Designing an antibody against a snail receptor domain

A histidine flanked by a glutamate and an aspartate marks a loop on this target, a G-protein coupled receptors family 2 profile 1 domain-containing protein from Biomphalaria glabrata. Nothing here is measured: all structures and effects on binding are model predictions.

Target sequence, possibly a single domain: ELIQILVAAAMTQVERIVHSMTVEQREKREQAILACTKAVYDIDPNEIFCNMTIDISCWPPTRANSTVAIQCFEHDGTNPKHKARRHCSENGIWSRIDFTDCFIEDPVVDPVM

Starting antibody Fv: VH: DVKLVESGGGLVKLGGSLKLSCAASGFTFSNSVMSWVRQTPEKRLELVAVIYPDGNNKYYPDTVKGRFTISRDNAQNTLYLQMSSLKSEDTALYYCARGIYRMAGAMDYWGQGTTLTVSS VL: DVVMTQTPLSLPVSLGDQASISCRSSQSVDLLDQVTYLHWYLQKPGQSPKLLIYKASNRASGVPDRFSGSGSGTDFTLKISRVEAEDLGVYFCSQALFKPSTFGGGTKLEIK

Predicted complex (target, then binder):
Amino acid sequence: ELIQILVAAAMTQVERIVHSMTVEQREKREQAILACTKAVYDIDPNEIFCNMTIDISCWPPTRANSTVAIQCFEHDGTNPKHKARRHCSENGIWSRIDFTDCFIEDPVVDPVM
Amino acid sequence: DVKLVESGGGLVKLGGSLKLSCAASGFTFSNSVMSWVRQTPEKRLELVAVIYPDGNNKYYPDTVKGRFTISRDNAQNTLYLQMSSLKSEDTALYYCARGIYRMAGAMDYWGQGTTLTVSS
Amino acid sequence: DVVMTQTPLSLPVSLGDQASISCRSSQSVDLLDQVTYLHWYLQKPGQSPKLLIYKASNRASGVPDRFSGSGSGTDFTLKISRVEAEDLGVYFCSQALFKPSTFGGGTKLEIK
């Protein structure tokens, strides 16, 4: 009743997505997260900011009232050549992720006829 | 006109090998995620392999992993599926399909398919 | 693998009827509750599948407005407001969030 139900519910969607990634995609994600967590940020801890948050991607600590952009995570339904965006409110609360640009096709440079 | 044309299907004995090809035109092939999808005699659709634009990032479900190899030639606008150690359950109509980022990985164009029959 | 369950398996109709097809996934296919990776395909007799609806509710190019998709999370519906002869065939739902992408077993829309 107890542990089995919790285990079935506890595997987050992020864990399920990561589990289904290719080896190369997981490695790229791990490298990006490591780079994000190791970076030095110019954040004044006495000012309002949004804390670093890790889901599929790492969102760096970000000043209130500003928007950060990071590379779209690599998945067959998202374009890693573009960026996802997230806004930190004046109260230090993260917005929902703006995935709009992750679903943009690259321009056709030379159509194949 | 987006065009995908599969070829190379045929009759193969159990344990045999066969290579499928898909000729692509009418779009920028080198920017597209490409897939092989098969339709079984029971009309079920199953993903067989995915290859990403750079040609190095590939995915296979467990049912074919180790037996099938997807590859692409971006200069020739051609997708390939090398199949080996064929089993009777590999008998199917094999489609080449294009993935579209704007449509969250939906496959917006499919070829006509090429048939593989595996016999004993 | 994410199991996609379609109901009904066969849907006999008269031309001009409404039709409704259900698809249920074994897991949510909404990326972070924001983007739905649920798609519908139509395979007409003797043809390859063609994309009908993407991201649960968006019609692909050239798809008439009598087709509509709805739903989120795990429960999805495709509706046809007035069935025409060209709509006959097998409808498949599919999820593309988790690898491998998986398809429902199909719903055959056919004349009574």

H: and L: mark the antibody's heavy and light chains, and unprefixed residues are the target's. Numbering runs sequentially along each chain. Each mutant is built from and compared with the incumbent, the best design so far.

1. Q: L:Leu32 packs on Phe99 and hydrogen-bonds to Gln13 through its backbone. How is predicted binding affected by L:L32I? A: Negatively. Isoleucine keeps these contacts and adds Ile56, but H:Tyr101 and H:Arg102 lose their backbone bonds to Glu105. The altered branching may shift the whole antibody.

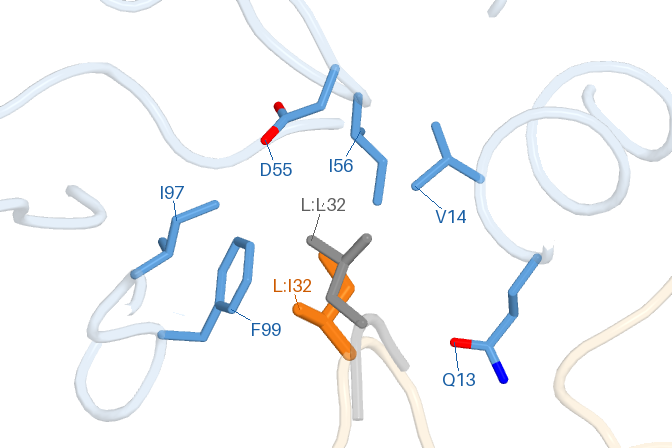
L:L32I near Gln13, Ile56 and Phe99, with the old side chain gray, the new one orange and target residues blue. In every panel, a dashed line is a polar contact in that particular model; a bond that most other predictions lack is treated as absent in the text.

2. Q: H:Asn57 only grazes Thr22, Glu24, Gln25 and Glu74. What does H:N57H do to predicted affinity? A: Leaves it about the same. Histidine packs on Gln25, apparently too little to matter.

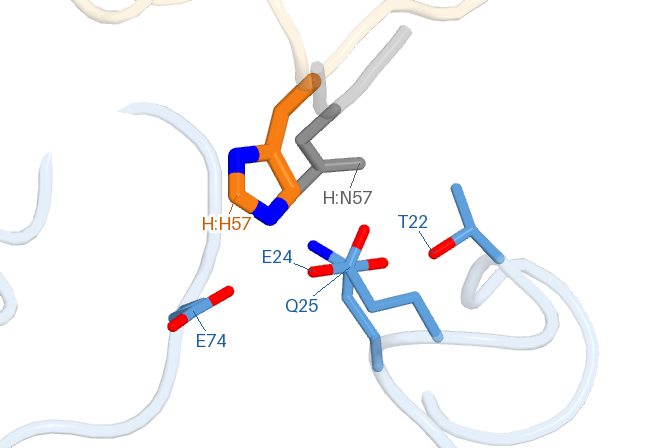
H:N57H with Thr22, Glu24, Gln25 and Glu74.

3. Q: L:Lys99 rests on Ser20 and hydrogen-bonds to Ser20 and Gln25. Is the L:K99R mutant predicted to bind less well than the incumbent? A: No, better, and it takes over. Arginine stays against Ser20 and forms a salt bridge with Asp76. Its longer reach and broad charged tip probably suit this acidic loop.

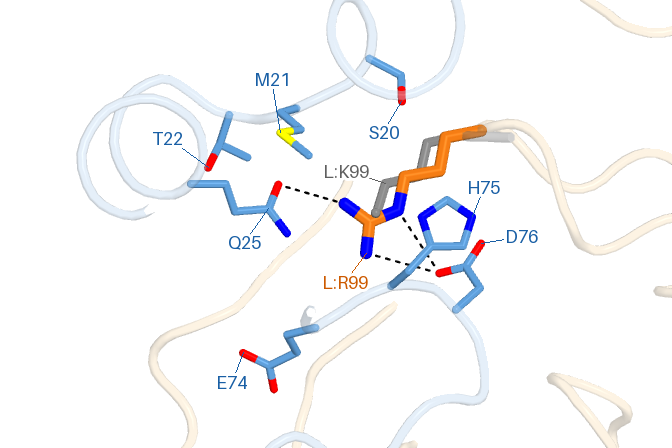
L:K99R with Ser20, Gln25, Glu74 and Asp76.

4. Q: L:Gln34 packs on Arg96, Ile97 and Phe99 and hydrogen-bonds to Ile97's backbone. Would L:Q34V give a stronger or weaker predicted binder? A: Weaker. Valine retains only Phe99. It is short and cannot replace the amide's hydrogen bond, which likely explains the loss.

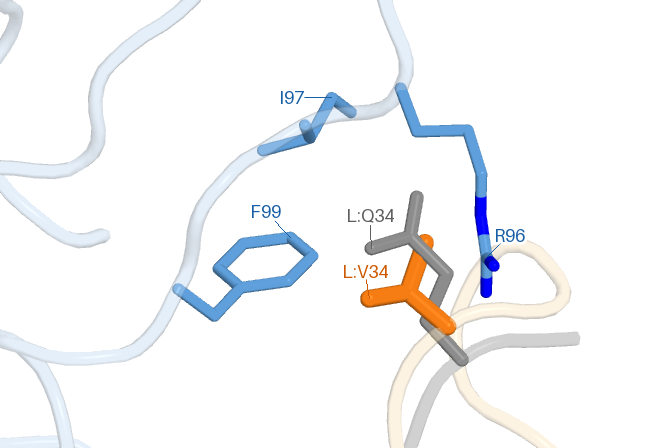
L:Q34V with Arg96, Ile97 and Phe99.

5. Q: H:Tyr52 packs on His75 and Asp76 and hydrogen-bonds to their backbone. How does modelled binding respond to H:Y52H? A: Positively, making this the incumbent. Histidine hydrogen-bonds to Glu74 and Asp76 and packs on Glu74 and His75, while H:Asn57 gains a bond to Gln25. A compact polar ring seems to fit better among these carboxylates.

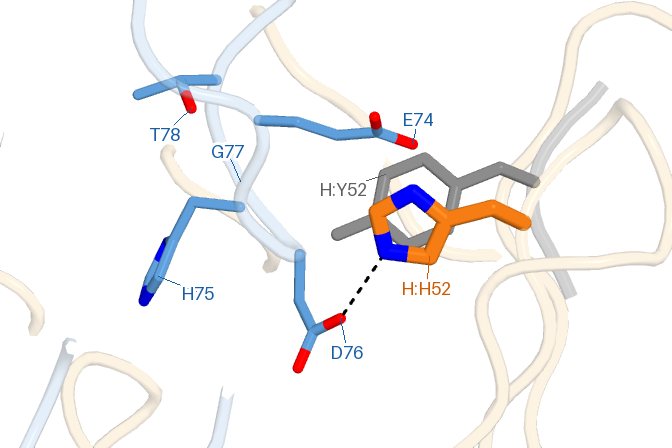
H:Y52H with Glu74, His75 and Asp76.

6. Q: L:Gln27 packs against Arg16 and hydrogen-bonds to it. What does L:Q27P do to computed affinity? A: Very little. Proline keeps the packing without the bond, suggesting that bond is dispensable.

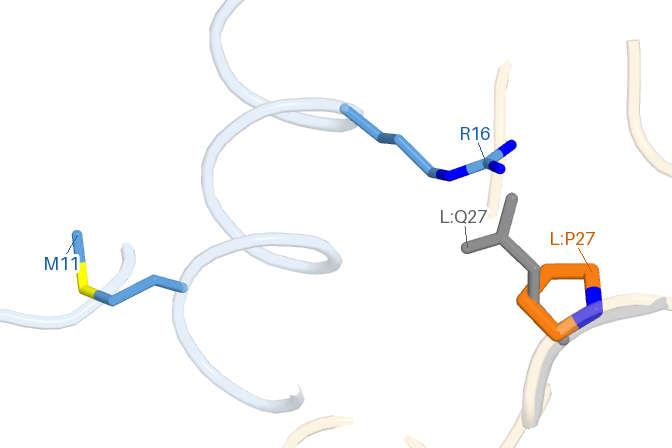
L:Q27P with Met11 and Arg16.

7. Q: H:Asn57 hydrogen-bonds to Gln25 and Glu74, and H:Lys58 brushes Thr22. Is H:N57S + H:K58T expected to bind less well than the incumbent? A: Yes, much less well. Serine keeps only the Glu74 bond, threonine makes no lasting contact, and H:His52 leaves Glu74. Losing Gln25 may contribute, but neither change can be blamed individually.

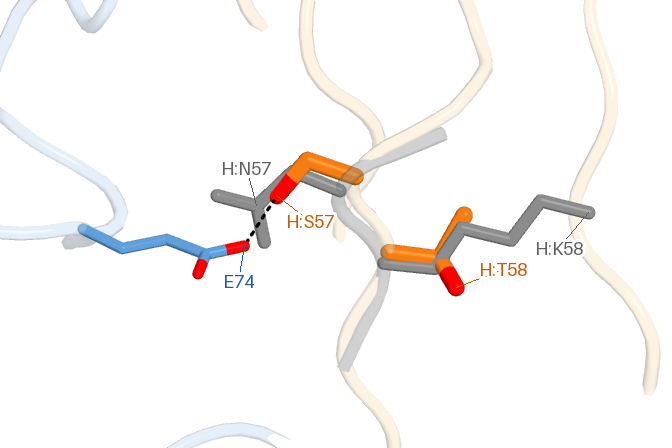
H:N57S + H:K58T near Glu74, with the old binder laid onto the new pose.

8. Q: L:Leu31 packs on Phe73 and Phe99, while L:Arg99 contacts Ser20 and pairs with Asp76. Would L:L31F + L:R99H be a stronger or weaker binder in the model? A: Far weaker. Phenylalanine adds Ile17, and histidine trades the Asp76 salt bridge for a hydrogen bond. Lost charge or crowding by the larger ring at L:31 could be responsible.

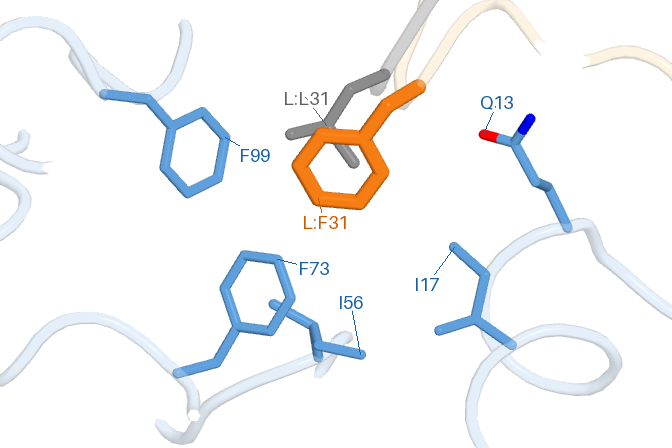
L:L31F with Ile17, Phe73 and Phe99.

9. Q: L:Asp33 now scarcely reaches Arg96. How is predicted binding affected by L:D33E? A: It isn't, really. The longer acid still only skims Arg96 and forms no salt bridge.

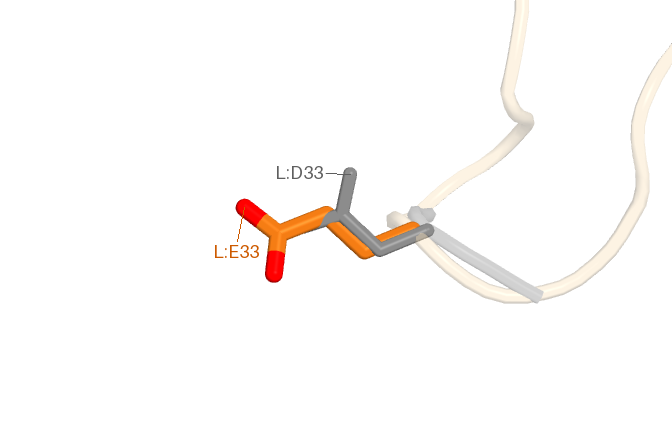
L:D33E, with no target residue close enough to draw.

10. Q: L:Tyr37 packs on His75 and Phe103. What does L:Y37L do to predicted affinity? A: Leaves it roughly unchanged, so the incumbent stays. Leucine merely brushes His75, H:His52 shifts from Glu74 toward Asp76, and H:Tyr59 settles on Thr22. The ring at L:37 appears unnecessary.

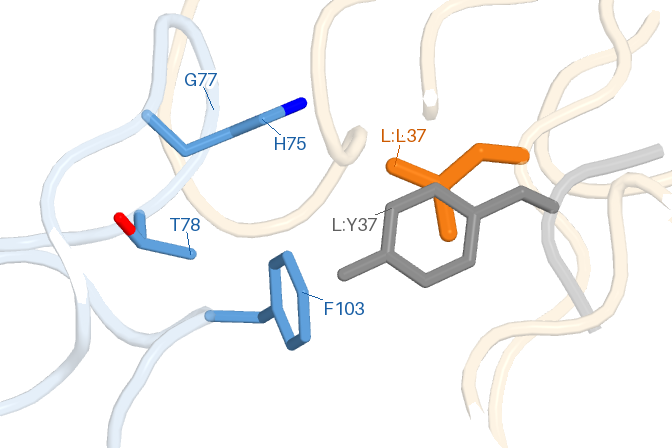
L:Y37L with His75 and Phe103.

11. Q: L:Asp30 hydrogen-bonds to Gln13 through its backbone. Is the L:D30E mutant predicted to bind less well than the incumbent? A: No, about as well. The bond survives, as one might expect when it does not involve the binder's side chain.

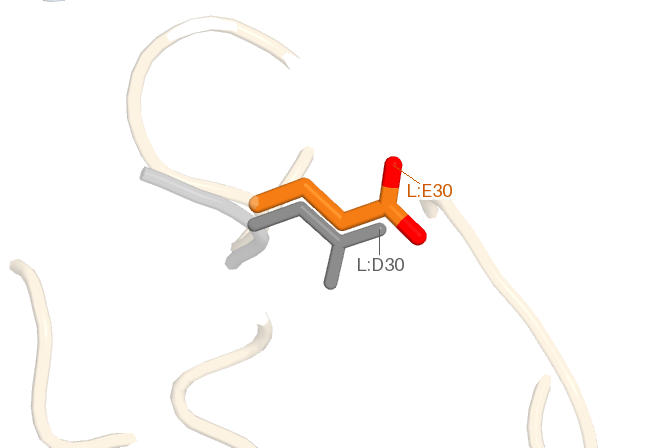
L:D30E, with no target residue near enough to show.

12. Q: L:Ser28 makes only glancing contact with Gln13. Would L:S28E strengthen or weaken computed binding? A: Neither; it is comparable to before. Glutamate stays just as peripheral, and its charge seems to find no partner.

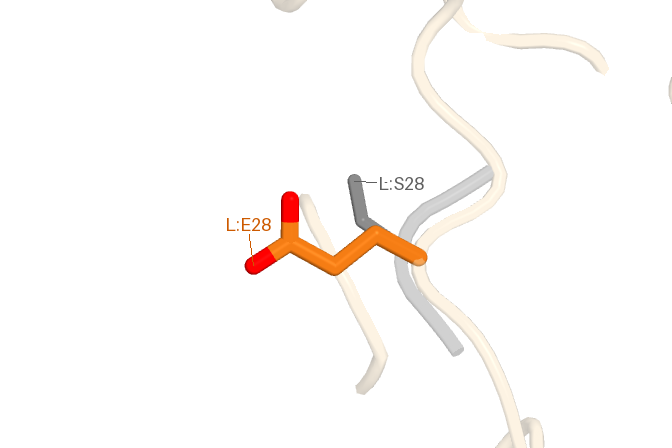
L:S28E, with no target residue within drawing range.

13. Q: H:Asn31 grazes Lys81 and Asp106. L:Leu97 packs on Gln13 and Ile17, and its backbone bonds to His75. How is modelled binding affected by H:N31F + L:L97Q? A: Very negatively. The model cannot place the antibody reliably, so there are no new contacts to interpret. A polar amide against Ile17 is a plausible cause, but the added phenylalanine cannot be excluded.

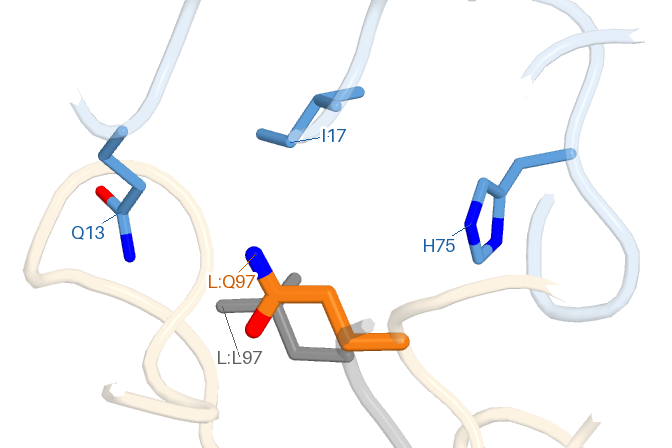
L:L97Q with Gln13, Ile17 and His75.

14. Q: H:Tyr59 just reaches Ser20, and L:Tyr37 packs on His75 and Phe103. What does H:Y59H + L:Y37L do to predicted affinity? A: Raises it, and both changes join the incumbent. Histidine lightly touches Ser20, Met21, Thr22, Glu74 and Asp76, and leucine skims His75. H:His52 releases Glu74, L:Arg99 gains a salt bridge to it, and L:Ala96 gains a backbone bond to His75. Since L:Y37L alone is neutral, H:Y59H probably helps, perhaps by making room for the arginine, though it may need its partner.

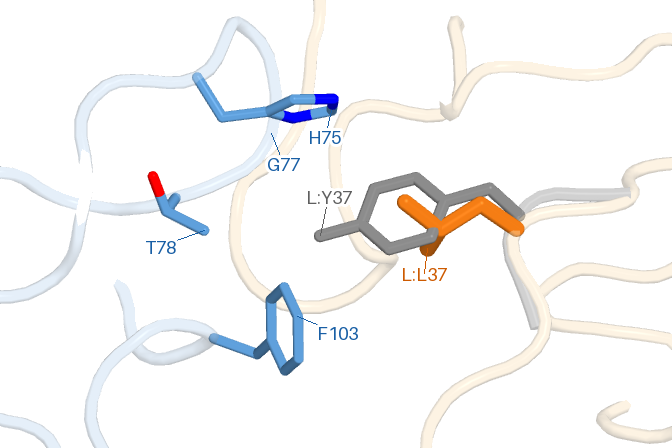
L:Y37L with His75, Gly77, Thr78 and Phe103.

15. Q: H:His52 hydrogen-bonds to Asp76, and H:Ala104 packs on Phe103. Is H:H52Y + H:A104I expected to bind less well than the incumbent? A: Yes, far less well, and no trustworthy binding arrangement emerges. Earlier designs accommodate tyrosine at H:52, so isoleucine's bulk is suspect, but this pair cannot separate the effects.

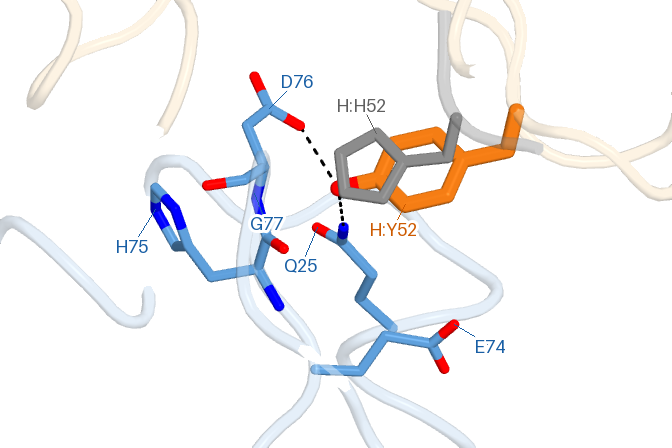
H:H52Y with Glu74, His75 and Asp76.

16. Q: H:Tyr101 packs on Gly77, Thr78, Asn79, Phe103 and Glu105, with a backbone bond to Glu105. L:Phe98 lies against Gln13, Arg16 and Ile17. Would H:Y101L + L:F98Y give a stronger or weaker predicted binder? A: Weaker. Leucine loses Phe103, and the new tyrosine gains a bond to Gln13 but loses Ile17. The L:Arg99 bridge to Glu74 and the L:Ala96 bond to His75 also disappear. Reduced hydrophobic packing at either site may be the cause.

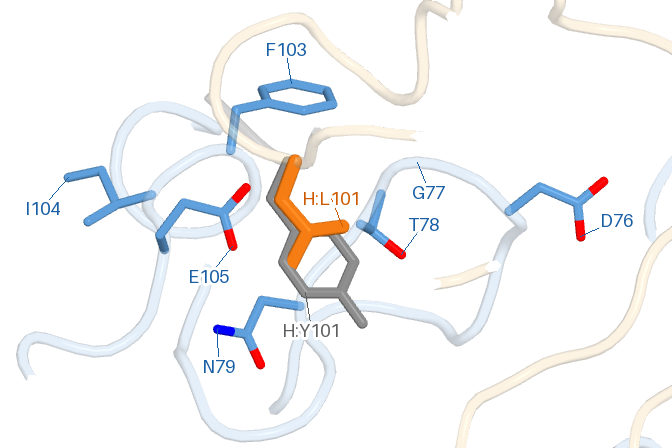
H:Y101L with Gly77, Thr78, Asn79, Phe103 and Glu105.

17. Q: H:Ala104 sits against Phe103. How is predicted binding affected by H:A104D? A: Very negatively. Aspartate still touches Phe103, but H:Ile100 leaves Glu105, and L:Arg99 loses Ser20 and Glu74. This spot probably tolerates neither charge nor extra bulk, which would also fit the isoleucine mutant.

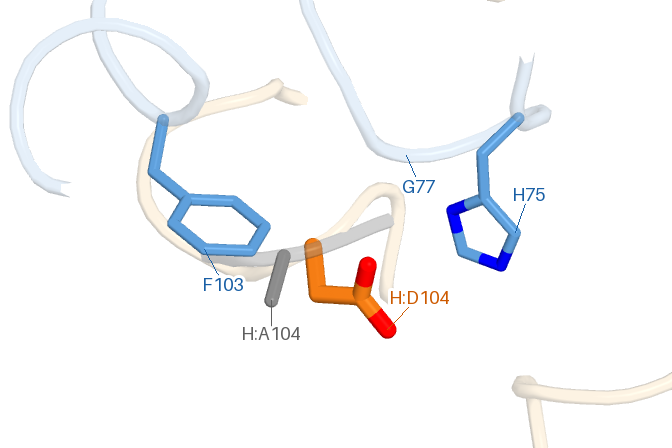
H:A104D with His75, Gly77 and Phe103.

The best design is mutant 14, carrying H:Y52H + H:Y59H + L:Y37L + L:K99R. It has a confidently modelled interface and is predicted to bind far better than the start.

Final sequence: VH: DVKLVESGGGLVKLGGSLKLSCAASGFTFSNSVMSWVRQTPEKRLELVAVIHPDGNNKHYPDTVKGRFTISRDNAQNTLYLQMSSLKSEDTALYYCARGIYRMAGAMDYWGQGTTLTVSS VL: DVVMTQTPLSLPVSLGDQASISCRSSQSVDLLDQVTLLHWYLQKPGQSPKLLIYKASNRASGVPDRFSGSGSGTDFTLKISRVEAEDLGVYFCSQALFRPSTFGGGTKLEIK

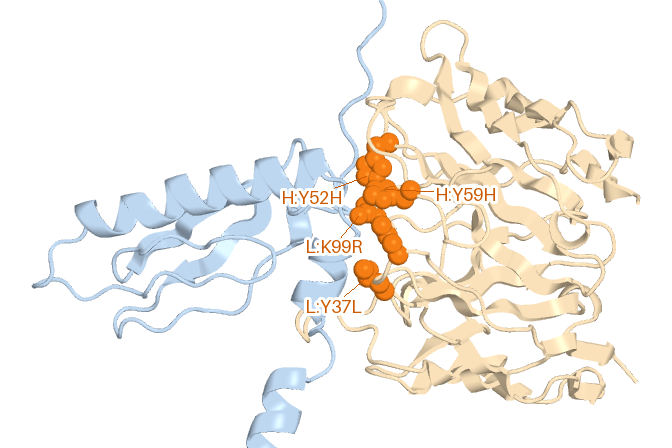
The whole final complex, with the target pale blue, the binder pale orange and the side chains that differ from the start as orange spheres.

So what does this target want? At Glu74, His75 and Asp76, the predictions favor positive charge and compact hydrogen-bonding groups: arginine at L:99, histidine at H:52, and probably histidine at H:59 alongside leucine at L:37. Around Phe99 and Phe103, they favor leucine at L:32, a glutamine at L:34 that reaches Ile97's backbone, and a small nonpolar residue at H:104.

On the weaker evidence of paired changes, they also favor keeping L:Leu31 on Phe73 and Phe99, L:Leu97 and L:Phe98 on Ile17, H:Asn57 beside Glu74, and H:Tyr101 across Gly77 to Asn79 and Phe103. The edge positions L:27, L:28, L:30 and L:33 tolerate the changes tried without a predicted gain. The predictions argue against putting an acid beside Phe103, shortening L:34 to valine, or disturbing the heavy chain's backbone bonds to Glu105.